Antibody changes at the surface of a putative pre-16S rRNA nuclease

The target is a putative pre-16S rRNA nuclease from Candidatus Azambacteria, possibly a single domain of it: MKYLGIDYGEKRIGIAVSDDNGMIAFPHATIENISSTLAEIKKICDAEKPVQIVIGMPMLIGEVSPFMRTIRMFGDALARFVQIPVVYENEIFTTKMATRDGAKKNTLDQSSAALILQSWIDRNRKKE

The starting antibody Fv, numbered sequentially along each chain, is: VH: QVQLVQSGGGVVQPGRSLKLSCLASGYTLTSYHMNWVKQRPGRGLEWIGRIWFARGATHYNQDFKDRFTISRDKSKNTLYLQMNSLRPEDTAVYYCARQIPTYFEDWGQGTLVTVSS VL: DIQMTQSPSTLSASVGDRVTITCKASENIIDQVSWYQQKPGKAPKLLIYGADTLHTGVPSRFSGSGSGTDFTLTISSLQPDDFATYYCGQSYDLPSTFGQGTKVEVK

Modelled complex:
């Protein structure tokens, strides 16, 4: 069973994929966040055939931010578009790094996606 | 025009089995998790488990895992709850609910199960 | 397992009152709380998801707030149709769990 991880950004989206056993997350790609984004993610889903998509959700303050709503709208649209279940994973540490340092761009986006996905894998494995 | 129509409830004796049904209409269930939720009289909501309708992967609340089985028939667009070794504390209304992506957006009307000697 | 603790368990109110119901998660669930309304003999009905987003057709007197572990449902001016039991719930982490419910009844 493969899983797909997403680090959503307004300009770029980091993507990670797990191994075939759903144990270890790997960086996969960074794509631009443009009108064709859902189609590009669908191509990855068609190739990798994940059974679950995990999207990072940053939490910066005590209230829901406009950016969190944007991520939720994206994830809801993605779930309907690729017809694969979507869940959100807390990325509080990744959010702190992302808001501070733009110099870590392309590699960090897909590496951040792998950290998000691995966090969810570790939590999900304990429930099985 | 999404509807979840439930059936299969009734009065049964302790130790017996019962299979509940939840028929979906107005959309295809393949991309969604379908859930079962229990509510005892005068009590709150208790999640039983879910199934990813397309692939059949299931997750259960450990409290129900030994006696309850969730399944589906894709050709009939129908979700099932098989309940075995029924006990008086299983007396409840049982709901099916469609999850998208993480919220229980649509609910069936509920099915009353009464387990009494 | 993530426990959802609602407060109060019962609330007596009059039409026109501002009603506030709180829900505390035992772990950080970001904004992944939903609020449901249930009337006797009927199924629960989704009111709010993502902590603050009204589901289609829900009156604007309902609002939600909070993130992390502390969440609030507010009815700005209680109407006769609003006497019901309210539940918070989460599917951020399995098992999905609900608060124990808050019954809003006539004062």
């Amino acid at each position: 069973m493969k899983y797909l991880g997403i680090d959503y950004g307004e300009k770029r989206i980091g993507i990670a994929v797990s191994d075939d056993n759903g144990m270890i997350a790997f960086p996969h790609a960074t794509i631009e966040n443009i009108s064709s984004t859902l189609a590009e993610i669908k191509k990855i889903c068609d190739a990798e055939k994940p059974v679950q998509i995990v999207i990072g959700m940053p939490m910066l303050i005590g209230e829901v931010s406009p950016f969190m709503r944007t991520i939720r709208m994206f994830g809801d649209a993605l779930a309907r578009f690729v017809q694969i279940p979507v869940v959100y994973e807390n990325e509080i540490f990744t959010t702190k790094m992302a808001t501070r340092d733009g110099a870590k761009k392309n590699t960090l986006d897909q590496s951040s996606a792998a950290l998000i996905l691995q966090s969810w894998i570790d939590r999900n494995r304990k429930k099985e | 025009q999404v509807q979840l129509v439930q059936s299969g409830g009734g009065v049964v004796q302790p130790g017996r089995s019962l299979k509940l049904s939840c028929l979906a209409s107005g959309y295809t269930l393949t991309s969604y998790h379908m859930n079962w939720v229990k509510q005892r009289p005068g009590r709150g909501l208790e999640w039983i488990g879910r199934i990813w309708f397309a692939r059949g992967a299931t997750h259960y609340n450990q409290d129900f895992k030994d006696r309850f089985t969730i399944s589906r028939d894709k050709s009939k667009n129908t979700l099932y709850l098989q309940m075995n070794s029924l006990r008086p504390e299983d007396t409840a209304v049982y709901y099916c609910a469609r999850q998208i992506p993480t919220y229980f957006e649509d609910w069936g009307q509920g099915t009353l199960v009464t387990v009494s000697s | 397992d993530i426990q959802m603790t609602q407060s109060p368990s019962t609330l007596s109110a009059s039409v026109g009152d501002r009603v506030t119901i709180t829900c505390k998660a035992s772990e950080n669930i970001i904004d992944q709380v939903s609020w449901y309304q249930q009337k006797p003999g009927k199924a629960p009905k989704l009111l709010i998801y993502g902590a603050d987003t009204l589901h289609t057709g829900v009156p604007s007197r309902f609002s939600g707030s909070g993130s992390g572990t502390d969440f609030t449902l507010t009815i700005s001016s209680l109407q006769p149709d609003d006497f019901a039991t309210y539940y918070c719930g989460q599917s951020y982490d399995l098992p999905s769990t609900f608060g124990q419910g808050t019954k809003v009844e006539v004062k």

Nothing here was measured; all structures and outcomes are computed predictions.

When heavy-chain L29F + light-chain L94W is modeled, the complex is stabilized. Light-chain Leu94 only grazes target Lys127, whereas Trp94 lies against it and makes a backbone hydrogen bond to it. A broad ring suits lysine's long aliphatic stem. Heavy-chain 29 has no steady target contact as either residue, so the tryptophan is the likelier contributor. This mutant becomes the current lead.

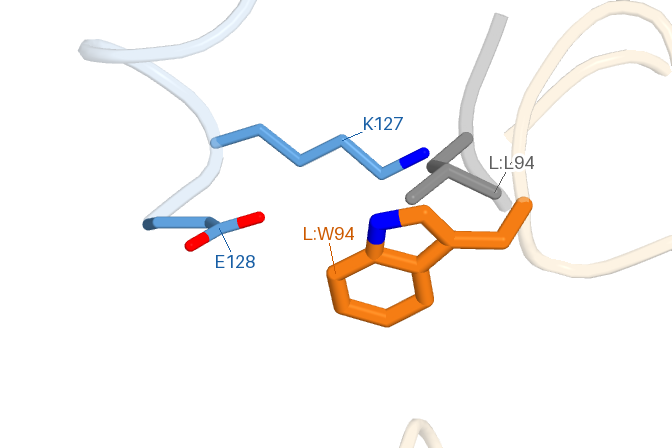
Light-chain L94W beside target Lys127 and Glu128, with the old side chain gray, the new one orange and target residues blue. Dashes in these pictures mark polar contacts in a single prediction; some don't hold up in repeat predictions, and the text doesn't count them.

For heavy-chain W52Y + I100D + P101T, predicted binding goes down. Tyr52 keeps the tryptophan's packing on target Val51 and Pro85, and Thr101 gains a hydrogen bond to target Asp76 but lacks the proline's contact with target Val86. Asp100 trades isoleucine's packing on target Arg80 for a salt bridge, yet sits close to the like-charged Asp76, while heavy-chain Glu105 loses its own bridge to Arg80. The new acid may cost more than it earns, and the lead stays.

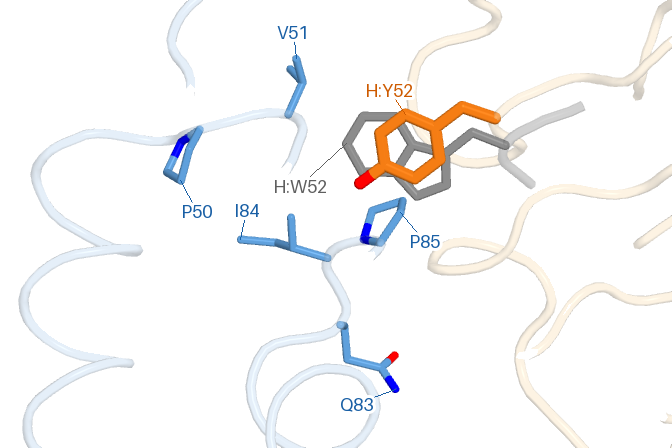
Heavy-chain W52Y near target Val51, Gln83 and Pro85.

With heavy-chain W52M + light-chain Y49Q in place, the antibody is predicted to underperform the current lead. Met52 finds no steady contact where tryptophan covered target Val51 and Pro85, suggesting that a flexible chain is a poor substitute for a ring here. Light-chain 49 merely skims target Arg72 and Asp76 either way. Neither change is kept.

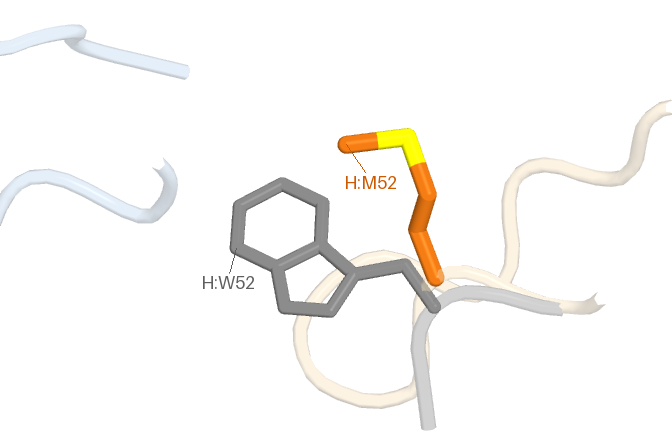
Heavy-chain W52M, with the old binder laid onto the new pose.

Modeling heavy-chain T30S + W52Y + light-chain N28V gives a more stable complex. Tyr52 gives up target Val51 but keeps Pro85 and hydrogen-bonds to the target backbone at Gln83. Light-chain Val28 exchanges asparagine's hydrogen bond to target Asn90 for packing on target Met59, a good nonpolar match, and light-chain Ile30 also settles against that methionine. Heavy-chain 30 stays peripheral. The credit cannot be divided, and all three changes enter the current lead.

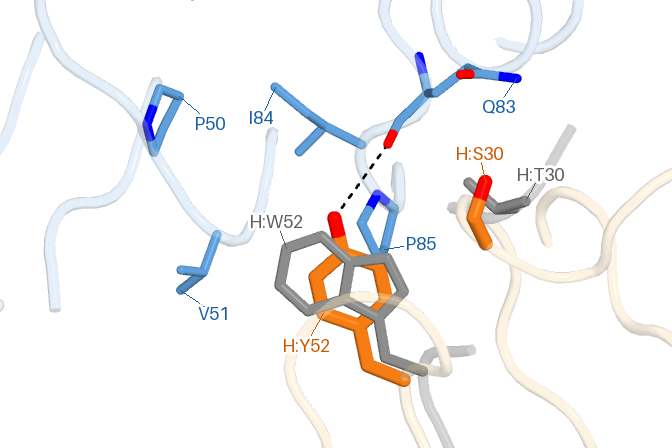
Heavy-chain W52Y + T30S near target Val51, Gln83 and Pro85.

On heavy-chain T102V + light-chain I30P, predicted binding drops sharply. Val102 packs on target Tyr88 as threonine did. Light-chain Ile30, however, spans target Met57, Met59, Tyr88, Glu89 and Asn90, and proline reaches only Met57 and Asn90. Lost coverage, perhaps with a distorted loop, is the likely cost, and the mutant is set aside.

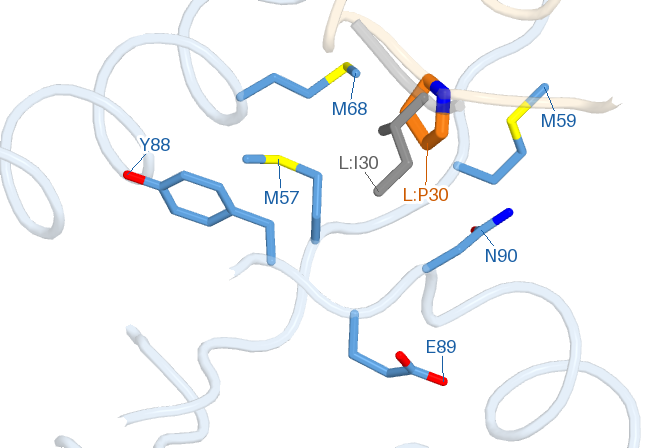
Light-chain I30P among target Met57, Met59, Tyr88 and Asn90.

With heavy-chain R55F + light-chain Q32P, the antibody is expected to fall far short of the current lead. Phe55 packs on target Val51, which arginine hardly reached, but Pro32 abandons glutamine's contact with target Tyr88 for Arg72. Nearby, light-chain Val28 and Asp31 lose target Met59 and Met68, respectively, as though proline had disturbed the first light-chain loop. The lead is unchanged.

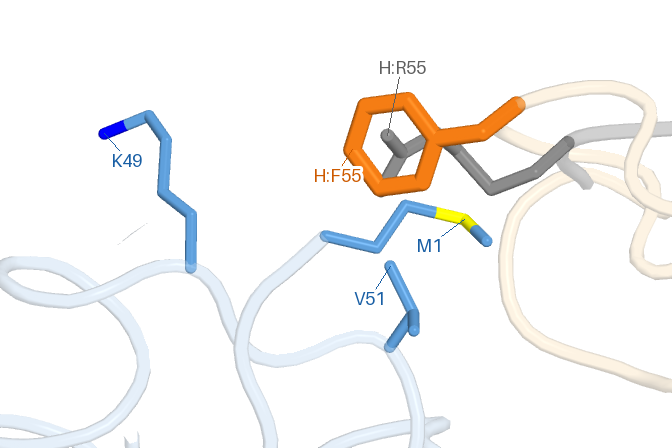
Heavy-chain R55F near target Met1, Lys49 and Val51.

When heavy-chain Y52N + light-chain G50L is modeled, the complex is strongly destabilized, with no reliable placement of the antibody from which to read new contacts. In the lead, Tyr52 holds target Gln83 and Pro85, and the Gly50 backbone hydrogen-bonds to target Arg72. Losing the ring or crowding that arginine could be responsible. Both changes are dropped.

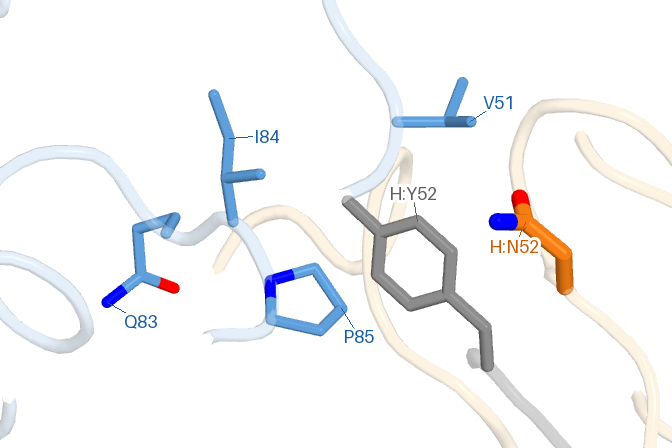
Heavy-chain Y52N with target Val51, Gln83 and Pro85.

For heavy-chain S31M + light-chain Y92F + P95R, predicted binding falls steeply, and again the docking is too uncertain to interpret. In the lead, Ser31 rests on target Gln83, Tyr92 hydrogen-bonds to the target backbone at Asn90, and Pro95 brushes target Lys127. Removing the hydroxyl and putting a positive charge near that lysine are both plausible costs. The lead stands.

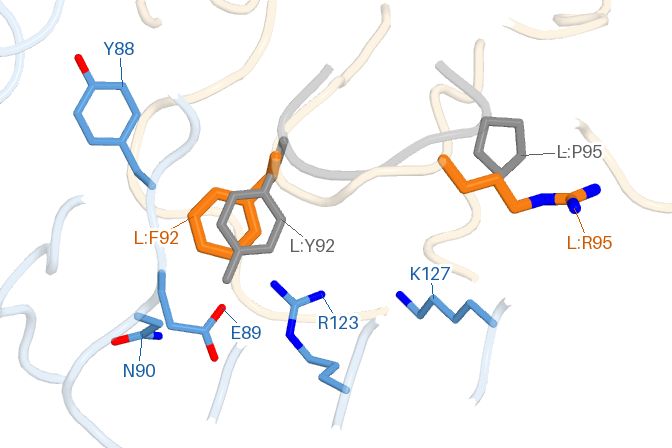
Light-chain Y92F + P95R with target Tyr88, Asn90, Arg123 and Lys127.

With heavy-chain Y52F + light-chain Y92F in place, the antibody is predicted to bind much less well than the current lead. Each change removes only a hydroxyl. Phe52 packs on target Val51 and Pro85 but loses the bond to the Gln83 backbone; Phe92 loses the bond to the target's Asn90 backbone and only grazes its Tyr88 and Arg123. At least one hydroxyl seems to matter, and both tyrosines stay.

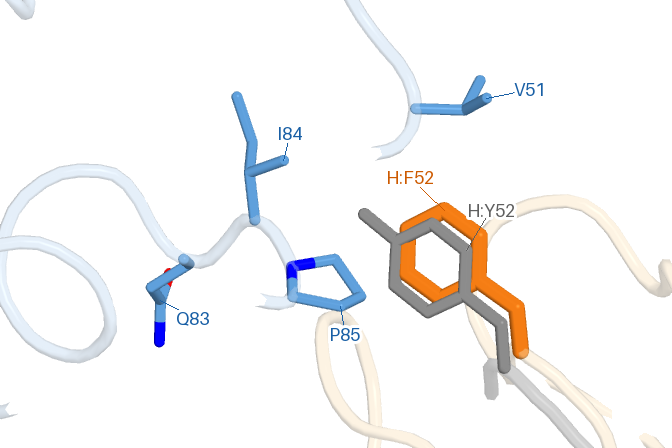
Heavy-chain Y52F beside target Val51, Gln83 and Pro85.

Modeling heavy-chain S31E + R55T leaves the complex about as stable as before. Glu31 loosens serine's contact with target Gln83, while position 55 goes from skimming target Lys49 and Val51 to skimming Met1 and Val51. Heavy-chain Tyr103 picks up a hydrogen bond to target Arg80. These rim positions appear tolerant, but the mutant does not replace the lead.

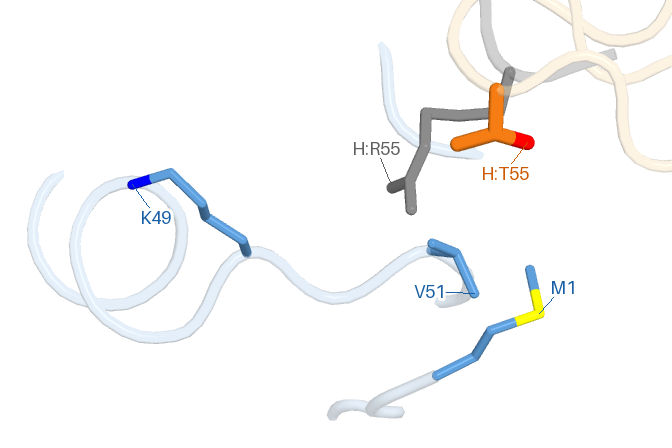
Heavy-chain R55T near target Met1, Lys49 and Val51.

For heavy-chain I100Q + light-chain W94Q, computed binding goes down. Gln100 only brushes target Asp76 and Arg80, where isoleucine packed on the arginine. Gln94 gives up both the packing and the backbone bond to target Lys127. Both sites seem to prefer nonpolar surface against the stem of a basic residue, and the lead keeps its side chains.

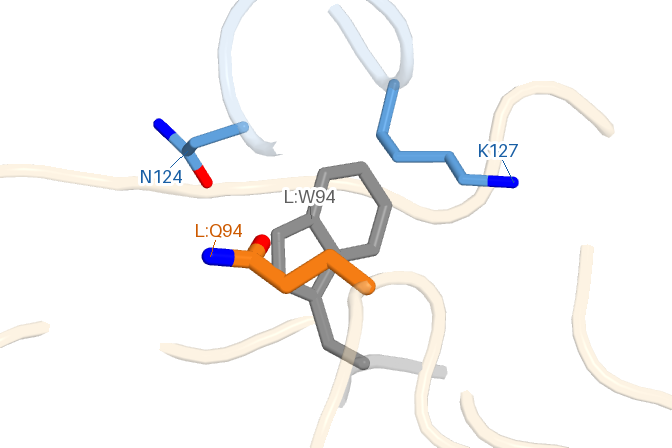
Light-chain W94Q beside target Asn124 and Lys127.

With heavy-chain R98E + P101T, the antibody is predicted to outbind the current lead. Arg98 sat close to target Arg80; Glu98 makes no steady contact, so it probably helps by removing repulsion. Thr101 keeps proline's packing on target Asp76 and Val86 and adds a hydrogen bond to Asp76, which heavy-chain Tyr103 now also bonds and packs against. P101T appeared earlier in a mutant that lost ground, suggesting that its partners mattered there. Both changes join the current lead.

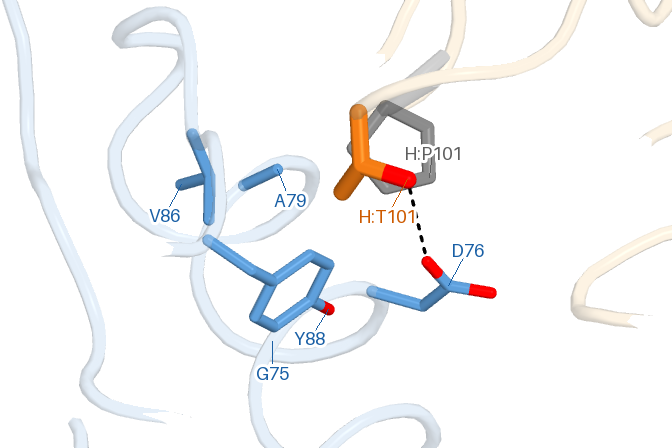
Heavy-chain P101T beside target Asp76, Ala79 and Val86.

When light-chain G50T + D52N is modeled, the complex is greatly destabilized. Thr50 presses on target Arg72 in place of glycine's backbone hydrogen bond. Asp52 formed salt bridges with target Arg69 and Arg72 and packed on Val64; neutral Asn52 scarcely reaches Val64 or Arg69. Both changes undo interactions with Arg72, and neither is kept.

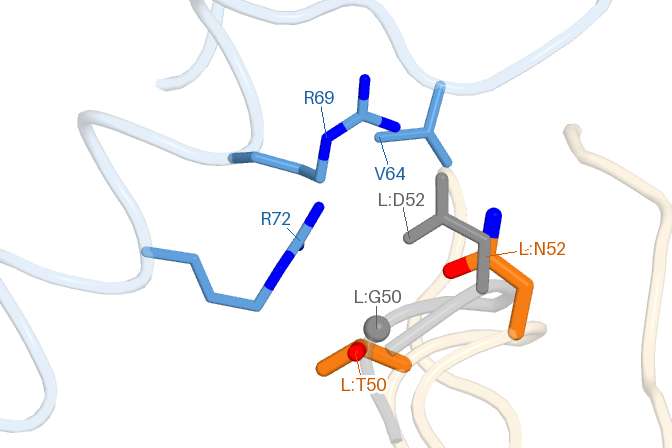
Light-chain D52N + G50T near target Val64, Arg69 and Arg72.

For light-chain Q32G + G50S, predicted binding drops a long way. Gly32 has no side chain to replace glutamine against target Tyr88. Ser50 packs on target Arg72 without the backbone bond, and light-chain Asp31 loses its salt bridge to that arginine. Even a small side chain at 50 may disturb this arrangement, though Q32G could share the blame. The lead holds.

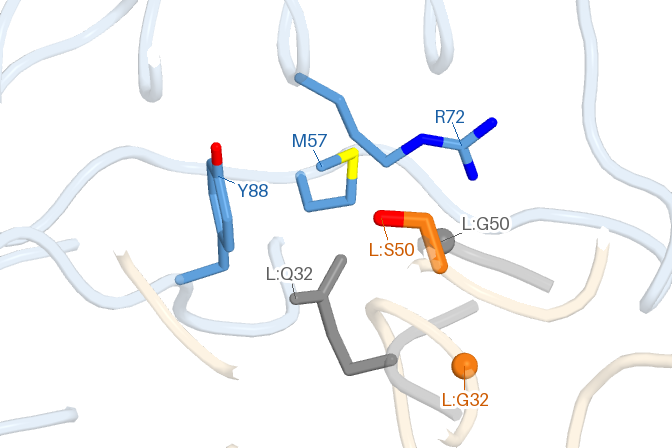
Light-chain G50S + Q32G near target Met57, Arg72 and Tyr88.

With light-chain D52N + D93V in place, the antibody is expected to trail the current lead by a wide margin. Asn52 again forfeits the bridges to target Arg69 and Arg72. Val93 packs on target Arg123 and Asn124 but cannot replace aspartate's bridges to Arg123 and Lys127. Two basic patches lose a countercharge, which probably explains the drop, and both aspartates stay.

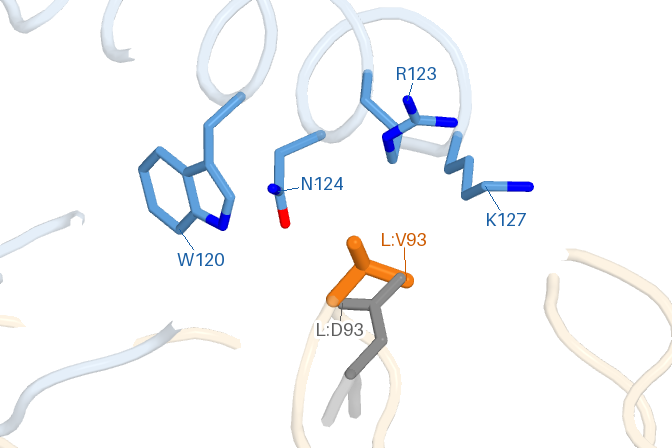
Light-chain D93V near target Arg123, Asn124 and Lys127.

Modeling heavy-chain Y52F + light-chain G50S + D52T gives a far less stable complex. Phe52 packs on target Val51 and Pro85, just as tyrosine does in this lead. Ser50 both packs on and hydrogen-bonds to target Arg72, but light-chain Thr52 loses the bridges to Arg69 and Arg72. A neutral hydrogen bond seems not to make up for the missing charge. The mutant is not carried forward.

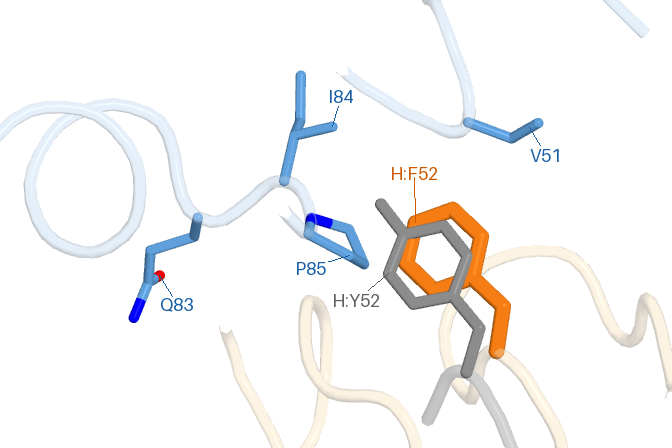
Heavy-chain Y52F with target Val51, Gln83 and Pro85.

For heavy-chain Y52S + light-chain D31T, predicted binding goes down sharply. Ser52 is too short to cover target Val51 and only grazes Pro85. Thr31 keeps aspartate's contact with target Met68 and adds Val64, but loses the salt bridge to Arg72. Either loss could account for the result, and the lead remains.

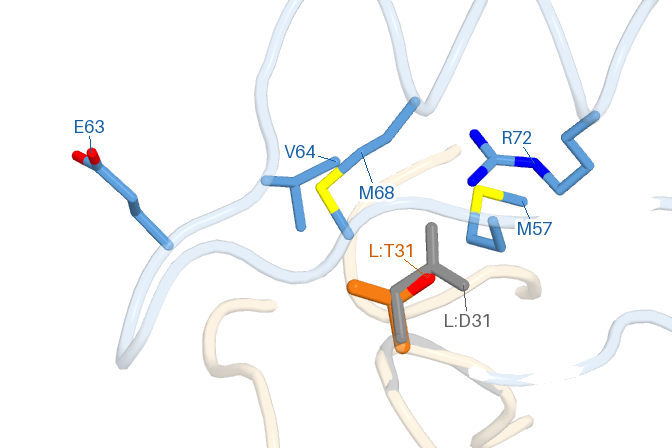
Light-chain D31T near target Val64, Met68 and Arg72.

The best design overall carries heavy-chain L29F + T30S + W52Y + R98E + P101T and light-chain N28V + L94W. It has a confidently modeled interface and is predicted to bind far better than the start.

Its sequence is: VH: QVQLVQSGGGVVQPGRSLKLSCLASGYTFSSYHMNWVKQRPGRGLEWIGRIYFARGATHYNQDFKDRFTISRDKSKNTLYLQMNSLRPEDTAVYYCAEQITTYFEDWGQGTLVTVSS VL: DIQMTQSPSTLSASVGDRVTITCKASEVIIDQVSWYQQKPGKAPKLLIYGADTLHTGVPSRFSGSGSGTDFTLTISSLQPDDFATYYCGQSYDWPSTFGQGTKVEVK

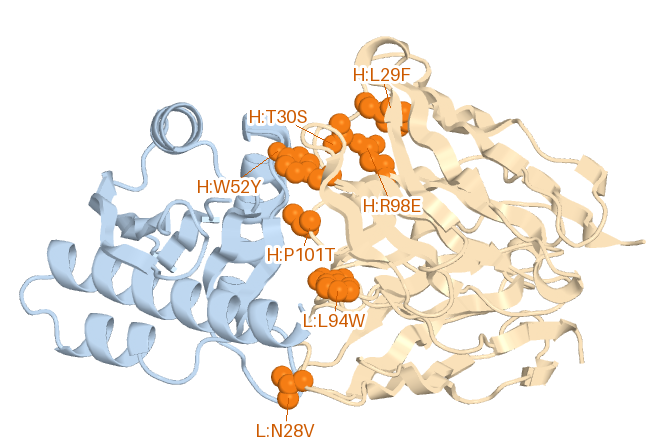
The final complex, with the target pale blue, the antibody pale orange and side chains that differ from the start as orange spheres.

Since every mutant combines changes, the preferences of single positions are inferences. The predictions favor acids against the target's basic helices: light-chain Asp31 and Asp52 at Arg72, with Asp52 also reaching Arg69, light-chain Asp93 at Arg123 and Lys127, and heavy-chain Glu105 at Arg80. They also favor nonpolar cover for the stems of target Arg80 and Lys127, from heavy-chain Ile100 and light-chain Trp94.

Elsewhere, the models favor light-chain Val28 and Ile30 over the target's Met57 and Met59 patch, light-chain Gln32 and heavy-chain Thr102 on target Tyr88, and heavy-chain Tyr52 on target Val51 and Pro85. Target Asp76 is well served by the hydroxyls of heavy-chain Thr101 and Tyr103, and light-chain Tyr92 is best left alone. The predictions argue against neutralizing the light-chain aspartates, adding any side chain at light-chain Gly50, putting proline at light-chain 30 or 32, removing the ring at heavy-chain 52, or placing like charges beside target Asp76 and Arg80.